# Fitting a nanobody to GrdX

The surface this nanobody covers on GrdX, a protein from a Bacillota bacterium, centres on a helix with exposed leucines, bordered by charged side chains and neighbouring strands. All structures and binding effects here come from computation, and none has been measured.

Target sequence: MFQVLTNNPKAYNWWLKRENKQVQVVWQEGGFDSVLTAARDLVHLGYRVINHPLSSSIKPNQTPYKTLILAQGTGLDYQSLSVIEAAIAASKKLGVFPGSTQSILEDLQFMDLEMCREIQLQ

Starting nanobody: QVQLQESGGGLVEAGGSLRLSCLGSGLTSGFEDMGWFRQAPGKEREFVASINQSGDNINYADSVKGRFTISRDNAKNTVYLQMSSLKPEDTAVYYCAGITSSFRLVWGQGTQVTVSS

The predicted pose of the binder on its target:
Amino acid sequence: MFQVLTNNPKAYNWWLKRENKQVQVVWQEGGFDSVLTAARDLVHLGYRVINHPLSSSIKPNQTPYKTLILAQGTGLDYQSLSVIEAAIAASKKLGVFPGSTQSILEDLQFMDLEMCREIQLQ
Amino acid sequence: QVQLQESGGGLVEAGGSLRLSCLGSGLTSGFEDMGWFRQAPGKEREFVASINQSGDNINYADSVKGRFTISRDNAKNTVYLQMSSLKPEDTAVYYCAGITSSFRLVWGQGTQVTVSS
């Protein structure tokens, strides 16, 4: 069973429309950092992070959007906790996204969706 | 509707003890994993303790190990947090959280714990 945790309306709608019975799509209110902290809560409750929370091409302060895919596991996954804590620390160090035009925001929504929808779920 | 309801918070002196309870309702199958989180004023919510459905997988934050004990009673659909050797830095709103059988995370409303020096 998987959870798609996202603050991106394009990713939210796309994953809902797939109607995948193995996937629970969850809206996370807030910015990039809010998705990361919510994911950390899930990791502490036995979830594993499937996709890396940081992109090599888009830094935390360059987008307000993040989609994370988590899988239910069997207790605390220390690897997932390590990567999510590092992502939270990087986000705090770089600061909040300063805003942008609507056209750029929509591009960032598309980029976030493209990075997450290529992930193969069983 | 699925709900979690915390109780047992209050004011206690440093070194004292409190027992928090969290009652789940609205589920026929109960909760899978359950846990406790806390949030002090002006700080981020942090993990405190978790317990799986069978009770054989328990985890604690380092800051509470040896002082707090999580347990659950599946017949009562309740999870507990026994807190002892309380410190002023344990002062926070304590939140219960649980994972449903459809793998949705549910939060309680929180209960205030205040530890005076």

Numbering is sequential along each chain, with no antibody scheme. Each step mutates the incumbent, the best design so far, and is judged against it.

## Step 1: S50->H/I99->W/L105->Y

Binder S50, in CDR2, grazes target H44 and L45. In CDR3, I99 rests against target L45 and Y47, and L105 against target L42. The binder bearing these mutations is predicted to stick far worse than the incumbent. No reliable pose emerges. All three side chains grow, so crowding is plausible.

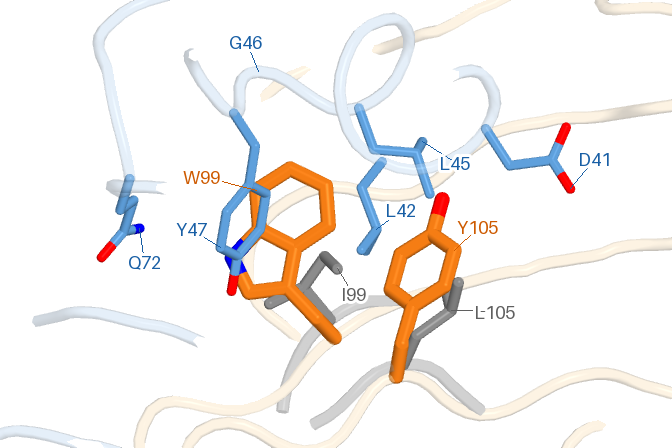
I99->W/L105->Y overlaid on the earlier pose near target L42, L45 and Y47, with old side chains gray, new ones orange and target residues blue. Only one of the repeated predictions is pictured each time, with dashes for its possible hydrogen bonds; the text counts only contacts that most of the models share.

## Step 2: L105->Y

Binder L105, lying against target L42, now changes alone. With L105->Y present, the binder's hold is expected to loosen greatly, and no convincing complex forms. A bulky ring with a polar tip probably fits this aliphatic spot poorly, which could suffice to explain step 1.

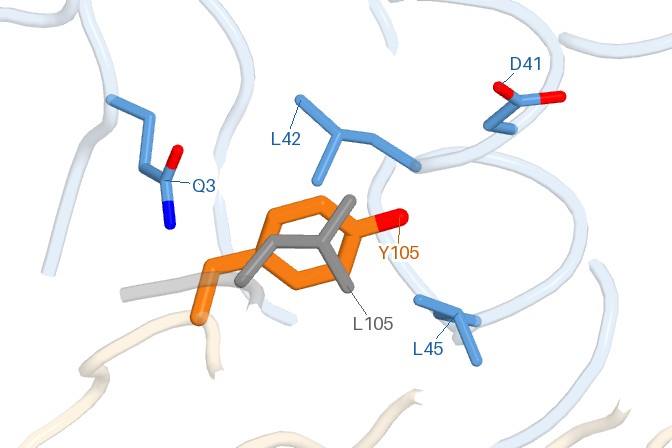
L105->Y beside target D41, L42 and L45.

## Step 3: D33->Y/G35->W/F103->W

In CDR1, binder D33 skims target L45 and G46, and G35 skims that same leucine. CDR3's F103 sits against target M1 and Q72, with backbone hydrogen bonds to target Q3 and Y47. Predicted binding after these mutations is far weaker. The variant cannot be placed confidently; three larger aromatics may not fit, but none is tested alone.

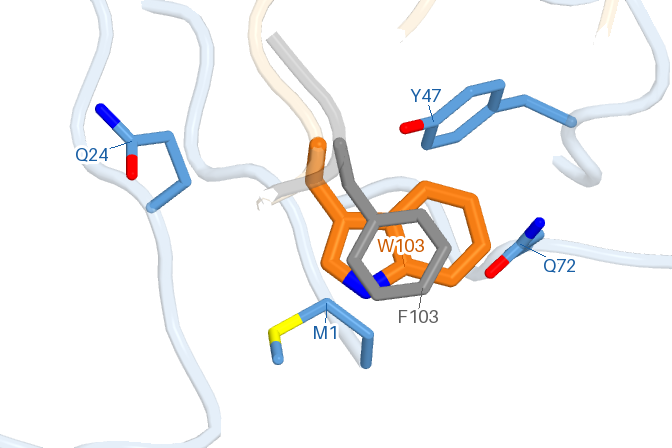
F103->W overlaid on the earlier pose near target M1, Y47 and Q72.

## Step 4: S50->Y/I58->T/L105->V

Binder S50 brushes target H44 and L45, binder I58 has no stable contact, and binder L105 meets target L42. For this trio, the model expects binding to rise, and it becomes the incumbent.

Binder Y50 lies against target L45 and G75 and hydrogen-bonds to the latter's backbone, while binder N57 loses its backbone partner, target T74. Binder V105 reaches both target L42 and L45, suggesting that a compact branched side chain suits the leucine pair. Binder T58 stays clear. The credit cannot be divided.

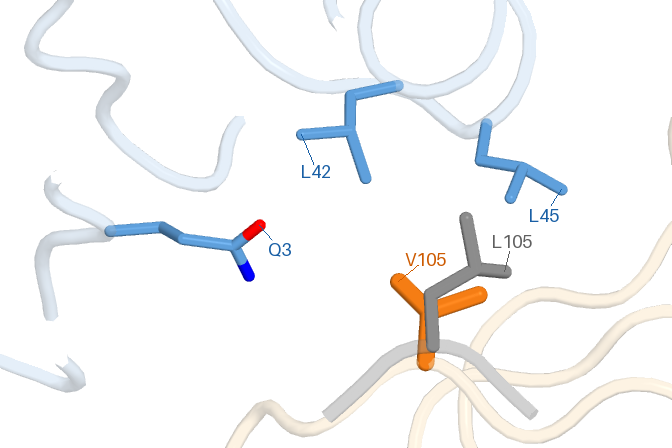
L105->V beside target L42 and L45.

## Step 5: G35->R/N57->E/A97->S

Binder A97 presses on target L45, which binder G35 grazes, and binder N57 skims target G75. In a word, the prediction is worse, and by a wide margin. No dependable pose results. Placing a long charged arginine and a polar serine by a hydrophobic leucine is a likely cost.

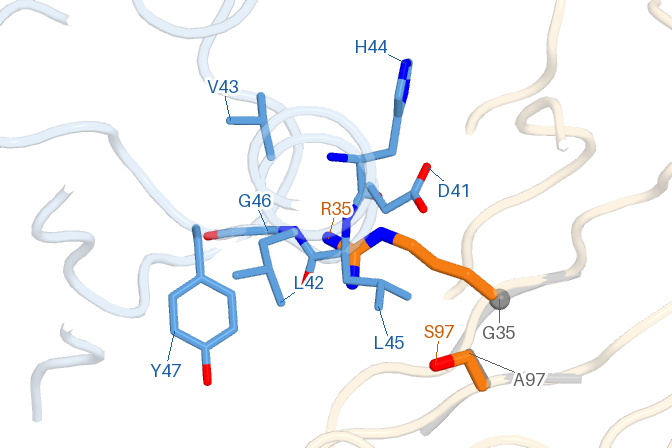
G35->R/A97->S overlaid on the earlier pose around target H44, L45 and G46.

## Step 6: D33->E/G35->Y/Y50->D

Binder D33 lightly touches target L45, G73 and G75, and binder G35 grazes the leucine. Binder Y50 holds target L45 and G75. The variant is thought to be far less able to bind, and its placement is uncertain. Crowding at position 35 or a new charge near the leucine could be responsible.

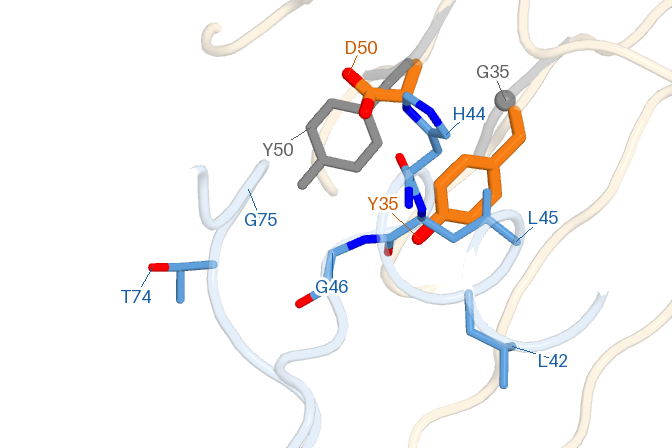
Y50->D/G35->Y overlaid on the earlier pose near target L45 and G75.

## Step 7: D33->N

Binder D33 makes only glancing contact with target L45, G73 and G75. The binder bearing D33->N is predicted to stick better than the incumbent, and replaces it.

Binder N33 hydrogen-bonds to the backbone of target L45. Asparagine is about the size of aspartate, but its neutral amide can donate a hydrogen bond to a backbone carbonyl, which a carboxylate cannot. That probably explains the gain, which here belongs to a single mutation.

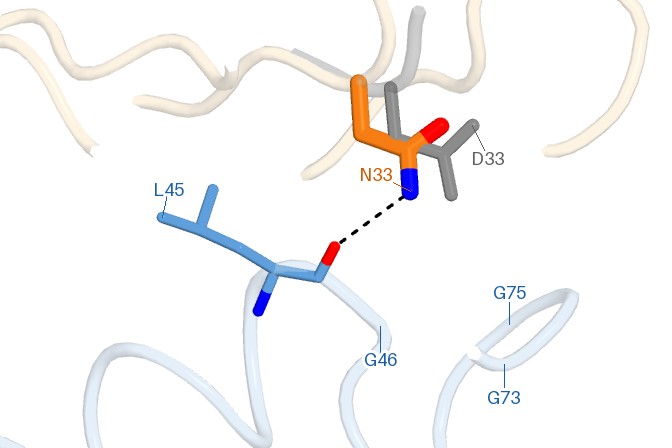
D33->N beside target L45, G46, G73 and G75.

## Step 8: N57->E

Binder N57 brushes target T74 and G75. With N57->E present, the modelled grip stays about the same, so the incumbent stands. Glutamate makes the same faint contacts, suggesting a tolerant edge position and pointing to the other two mutations in step 5.

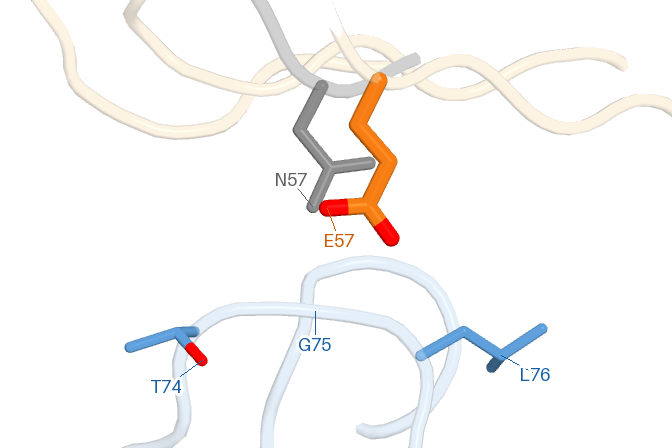
N57->E beside target T74, G75 and L76.

## Step 9: Y50->S/N57->E/T100->D

In this incumbent, binder Y50 leans on target L45 without its earlier hydrogen bond. Binder N57 skims target T74 and G75, and binder T100 has no lasting contact. Computed binding after these mutations is about the same, and none is kept.

Binder S50 grazes target H44, binder E57 grazes target G75 and L76, and binder D100 stays free. The tyrosine appears dispensable in this background.

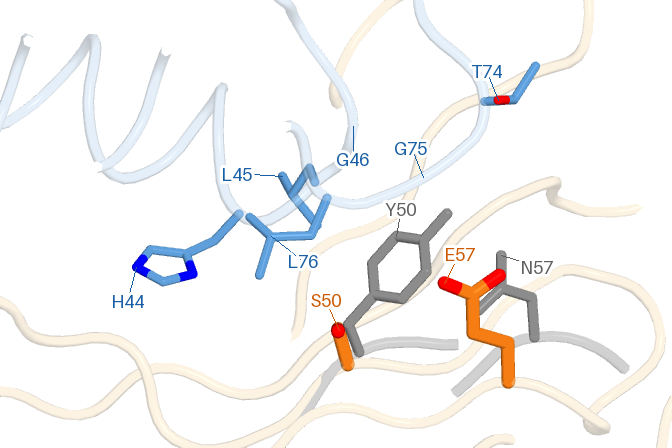
Y50->S/N57->E near target H44, L45, G75 and L76.

## Step 10: Y50->S/N57->R/V105->L

Binder Y50 meets target L45, binder N57 brushes target T74 and G75, and binder V105 spans target L42 and L45. The model expects binding to hold roughly level, so the incumbent stays.

Binder S50 only skims target H44 and L45, binder R57 skims target T74, and binder L105 keeps just target L42. Position 57 seems to accept either charge, and any advantage of valine over leucine at 105 looks small here.

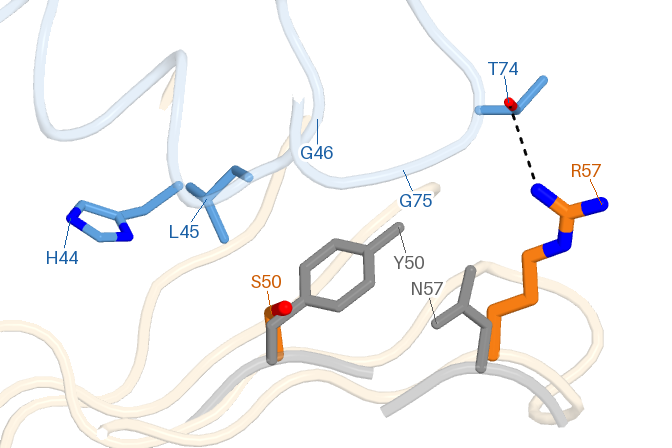
Y50->S/N57->R near target H44, L45 and T74.

## Step 11: E32->L/N33->D/Y50->S

Binder E32 grazes target Q72, while binder N33 bonds to the backbone of target L45 and binder Y50 rests against that residue. The predicted verdict, in brief, is much worse, with no trustworthy pose.

Losing the asparagine's hydrogen bond probably contributes. Yet the starting binder has both D33 and S50 and still adopts a pose, so leucine at 32 may matter too.

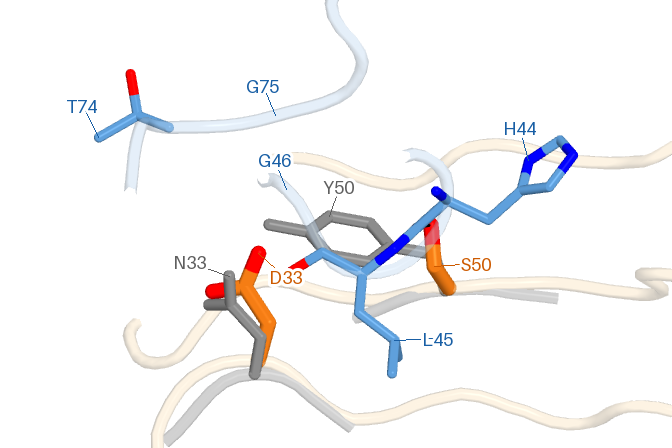
Y50->S/N33->D near target H44, L45 and G46.

## Step 12: E32->G/Y50->S/N52->S

Binder E32 brushes target Q72, binder Y50 contacts target L45, and binder N52 has no stable partner. This variant is thought to be better able to bind, and becomes the incumbent.

Binder G32 and S52 make no lasting contact, and binder S50 just reaches target H44. Elsewhere, binder N59 now settles against target L76. The loops may have shifted, but the mutated residues' own contacts do not explain the gain.

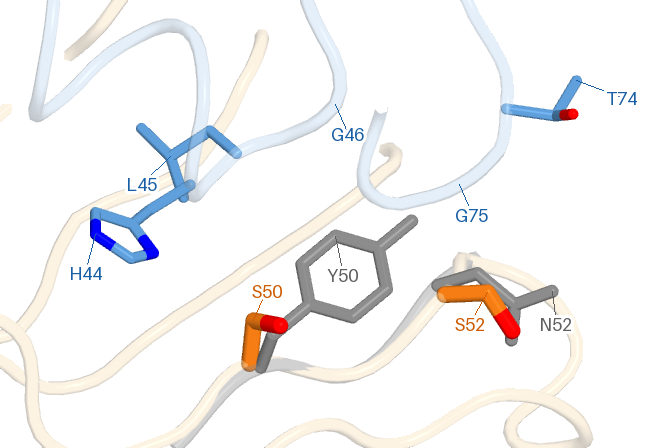
Y50->S/N52->S near target H44, L45, T74 and G75.

## Step 13: N57->T/N59->T/F103->L

Binder N57 is now clear of the target, and binder N59 lies on target L76. Binder F103 nestles among target M1, F2, Q3, Y47, A71 and Q72. The binder bearing these mutations is predicted to stick worse than the incumbent.

Binder L103 makes backbone hydrogen bonds to target Q3 and Y47 but packs against only target M1 and Q72. Binder T59 scarcely reaches target L76, and binder T57 remains free. Reduced packing at 103, 59 or both is the likely cause.

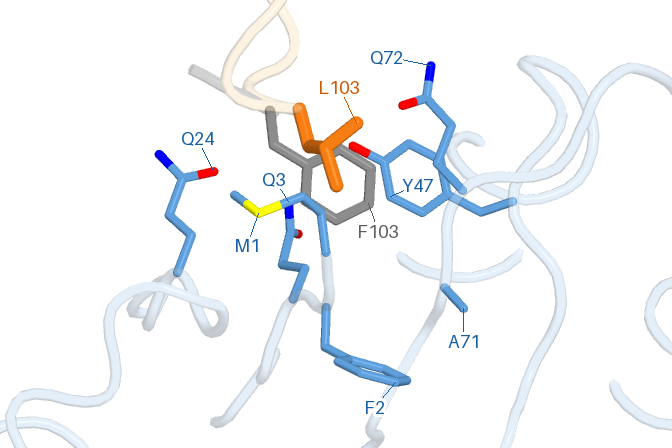
F103->L among target M1, F2, Q3, Y47 and Q72.

## Step 14: G35->N/S102->D/F103->Y

Binder G35 skims target L45, binder S102 skims target Q24, and binder F103 fills its niche by target M1 and Y47. With these mutations present, the hold is expected to loosen sharply. No reliable pose is available to explain why, though every variant that replaces binder G35 has fared similarly.

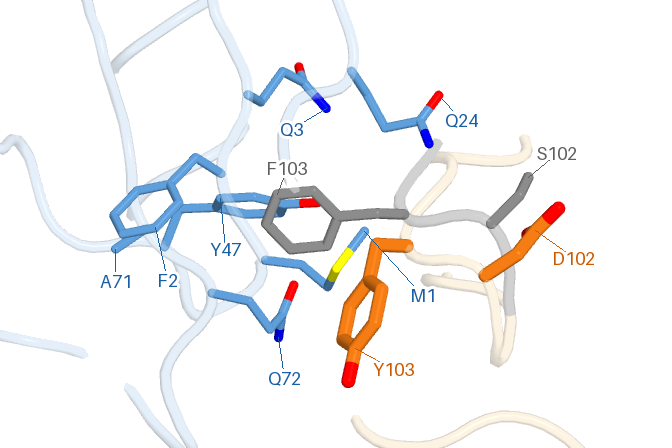
F103->Y/S102->D near target M1, Q24, Y47 and Q72.

## Step 15: I99->L

Binder I99 rests against target L45 and Y47. Predicted binding after I99->L is weaker. Leucine keeps both partners, but binder F103 loses its packing against target F2 and Y47. Isoleucine's branching may help seat that ring, so even an isomer can disturb a neighbour.

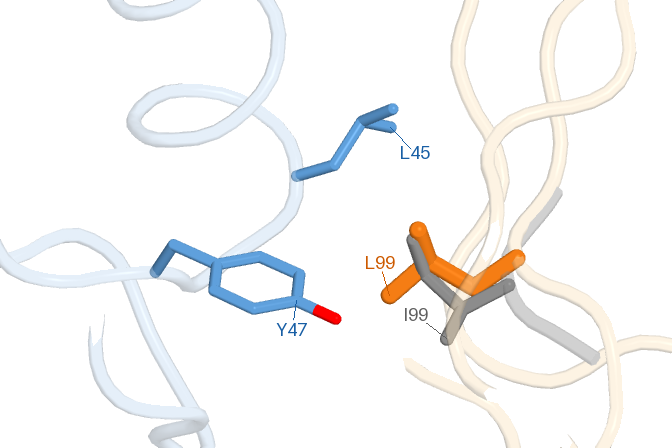
I99->L beside target L45 and Y47.

## Step 16: N33->T/S50->P/S102->T

Binder N33 bonds to the backbone of target L45, while binder S50 and S102 graze target H44 and Q24 respectively. The model expects binding to fall steeply.

Binder T33 touches target L45 without the hydrogen bond, and binder P50 and T102 keep the faint contacts. Binder F37, N59 and F103 lose packing with target H44, L76 and F2 respectively. The missing bond, or a strand distorted by proline, could underlie these losses.

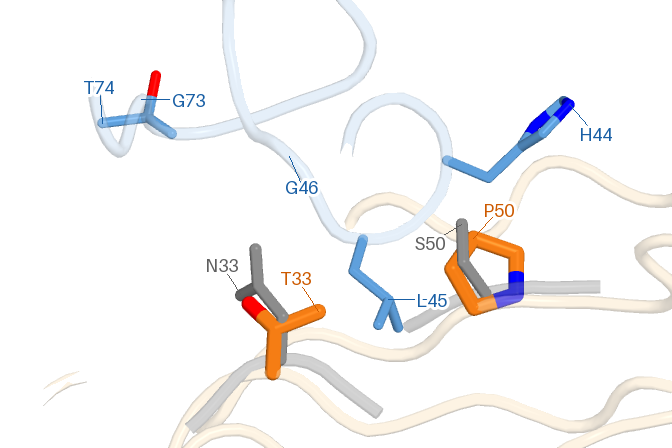
N33->T/S50->P near target H44, L45 and G46.

## What GrdX wants from a binder

The best design overall comes from step 12: QVQLQESGGGLVEAGGSLRLSCLGSGLTSGFGNMGWFRQAPGKEREFVASISQSGDNTNYADSVKGRFTISRDNAKNTVYLQMSSLKPEDTAVYYCAGITSSFRVVWGQGTQVTVSS

It carries E32->G/D33->N/N52->S/I58->T/L105->V, with position 50 back at serine. It is predicted to bind far better than the start, with moderate confidence in the interface.

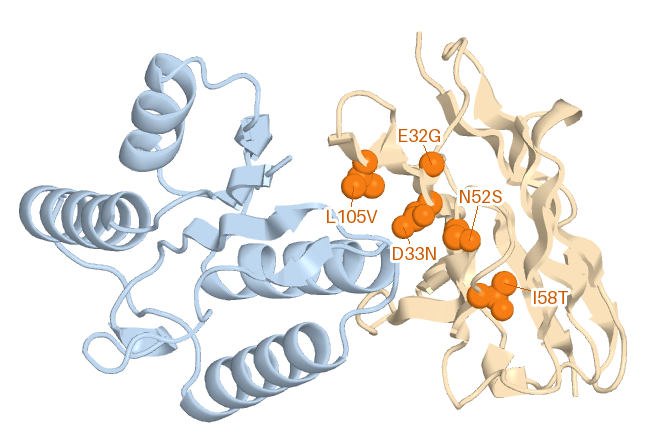
The final complex, with the target pale blue, the binder pale orange and side chains that differ from the start as orange spheres.

The predictions favor closely fitted hydrophobic cover for target L42, L45 and Y47: isoleucine at binder position 99 and valine or leucine at 105. They also favor asparagine at 33, to bond with the target backbone, and apparently phenylalanine at 103, although that position changes only alongside others. Binder N59 may help through target L76, while position 57 tolerates either charge.

The framework supplies contacts that no step tests. Binder F37, F47 and W107 lay aromatic rings along the helix, binder E44 forms salt bridges with target R40 and K92, and binder R45 forms one with target D41.

The predictions disfavor tyrosine at binder position 105 and leucine at 99, each tested alone. On the weaker evidence of combined mutations, they also argue against enlarging G35, giving up N33, or putting proline at 50.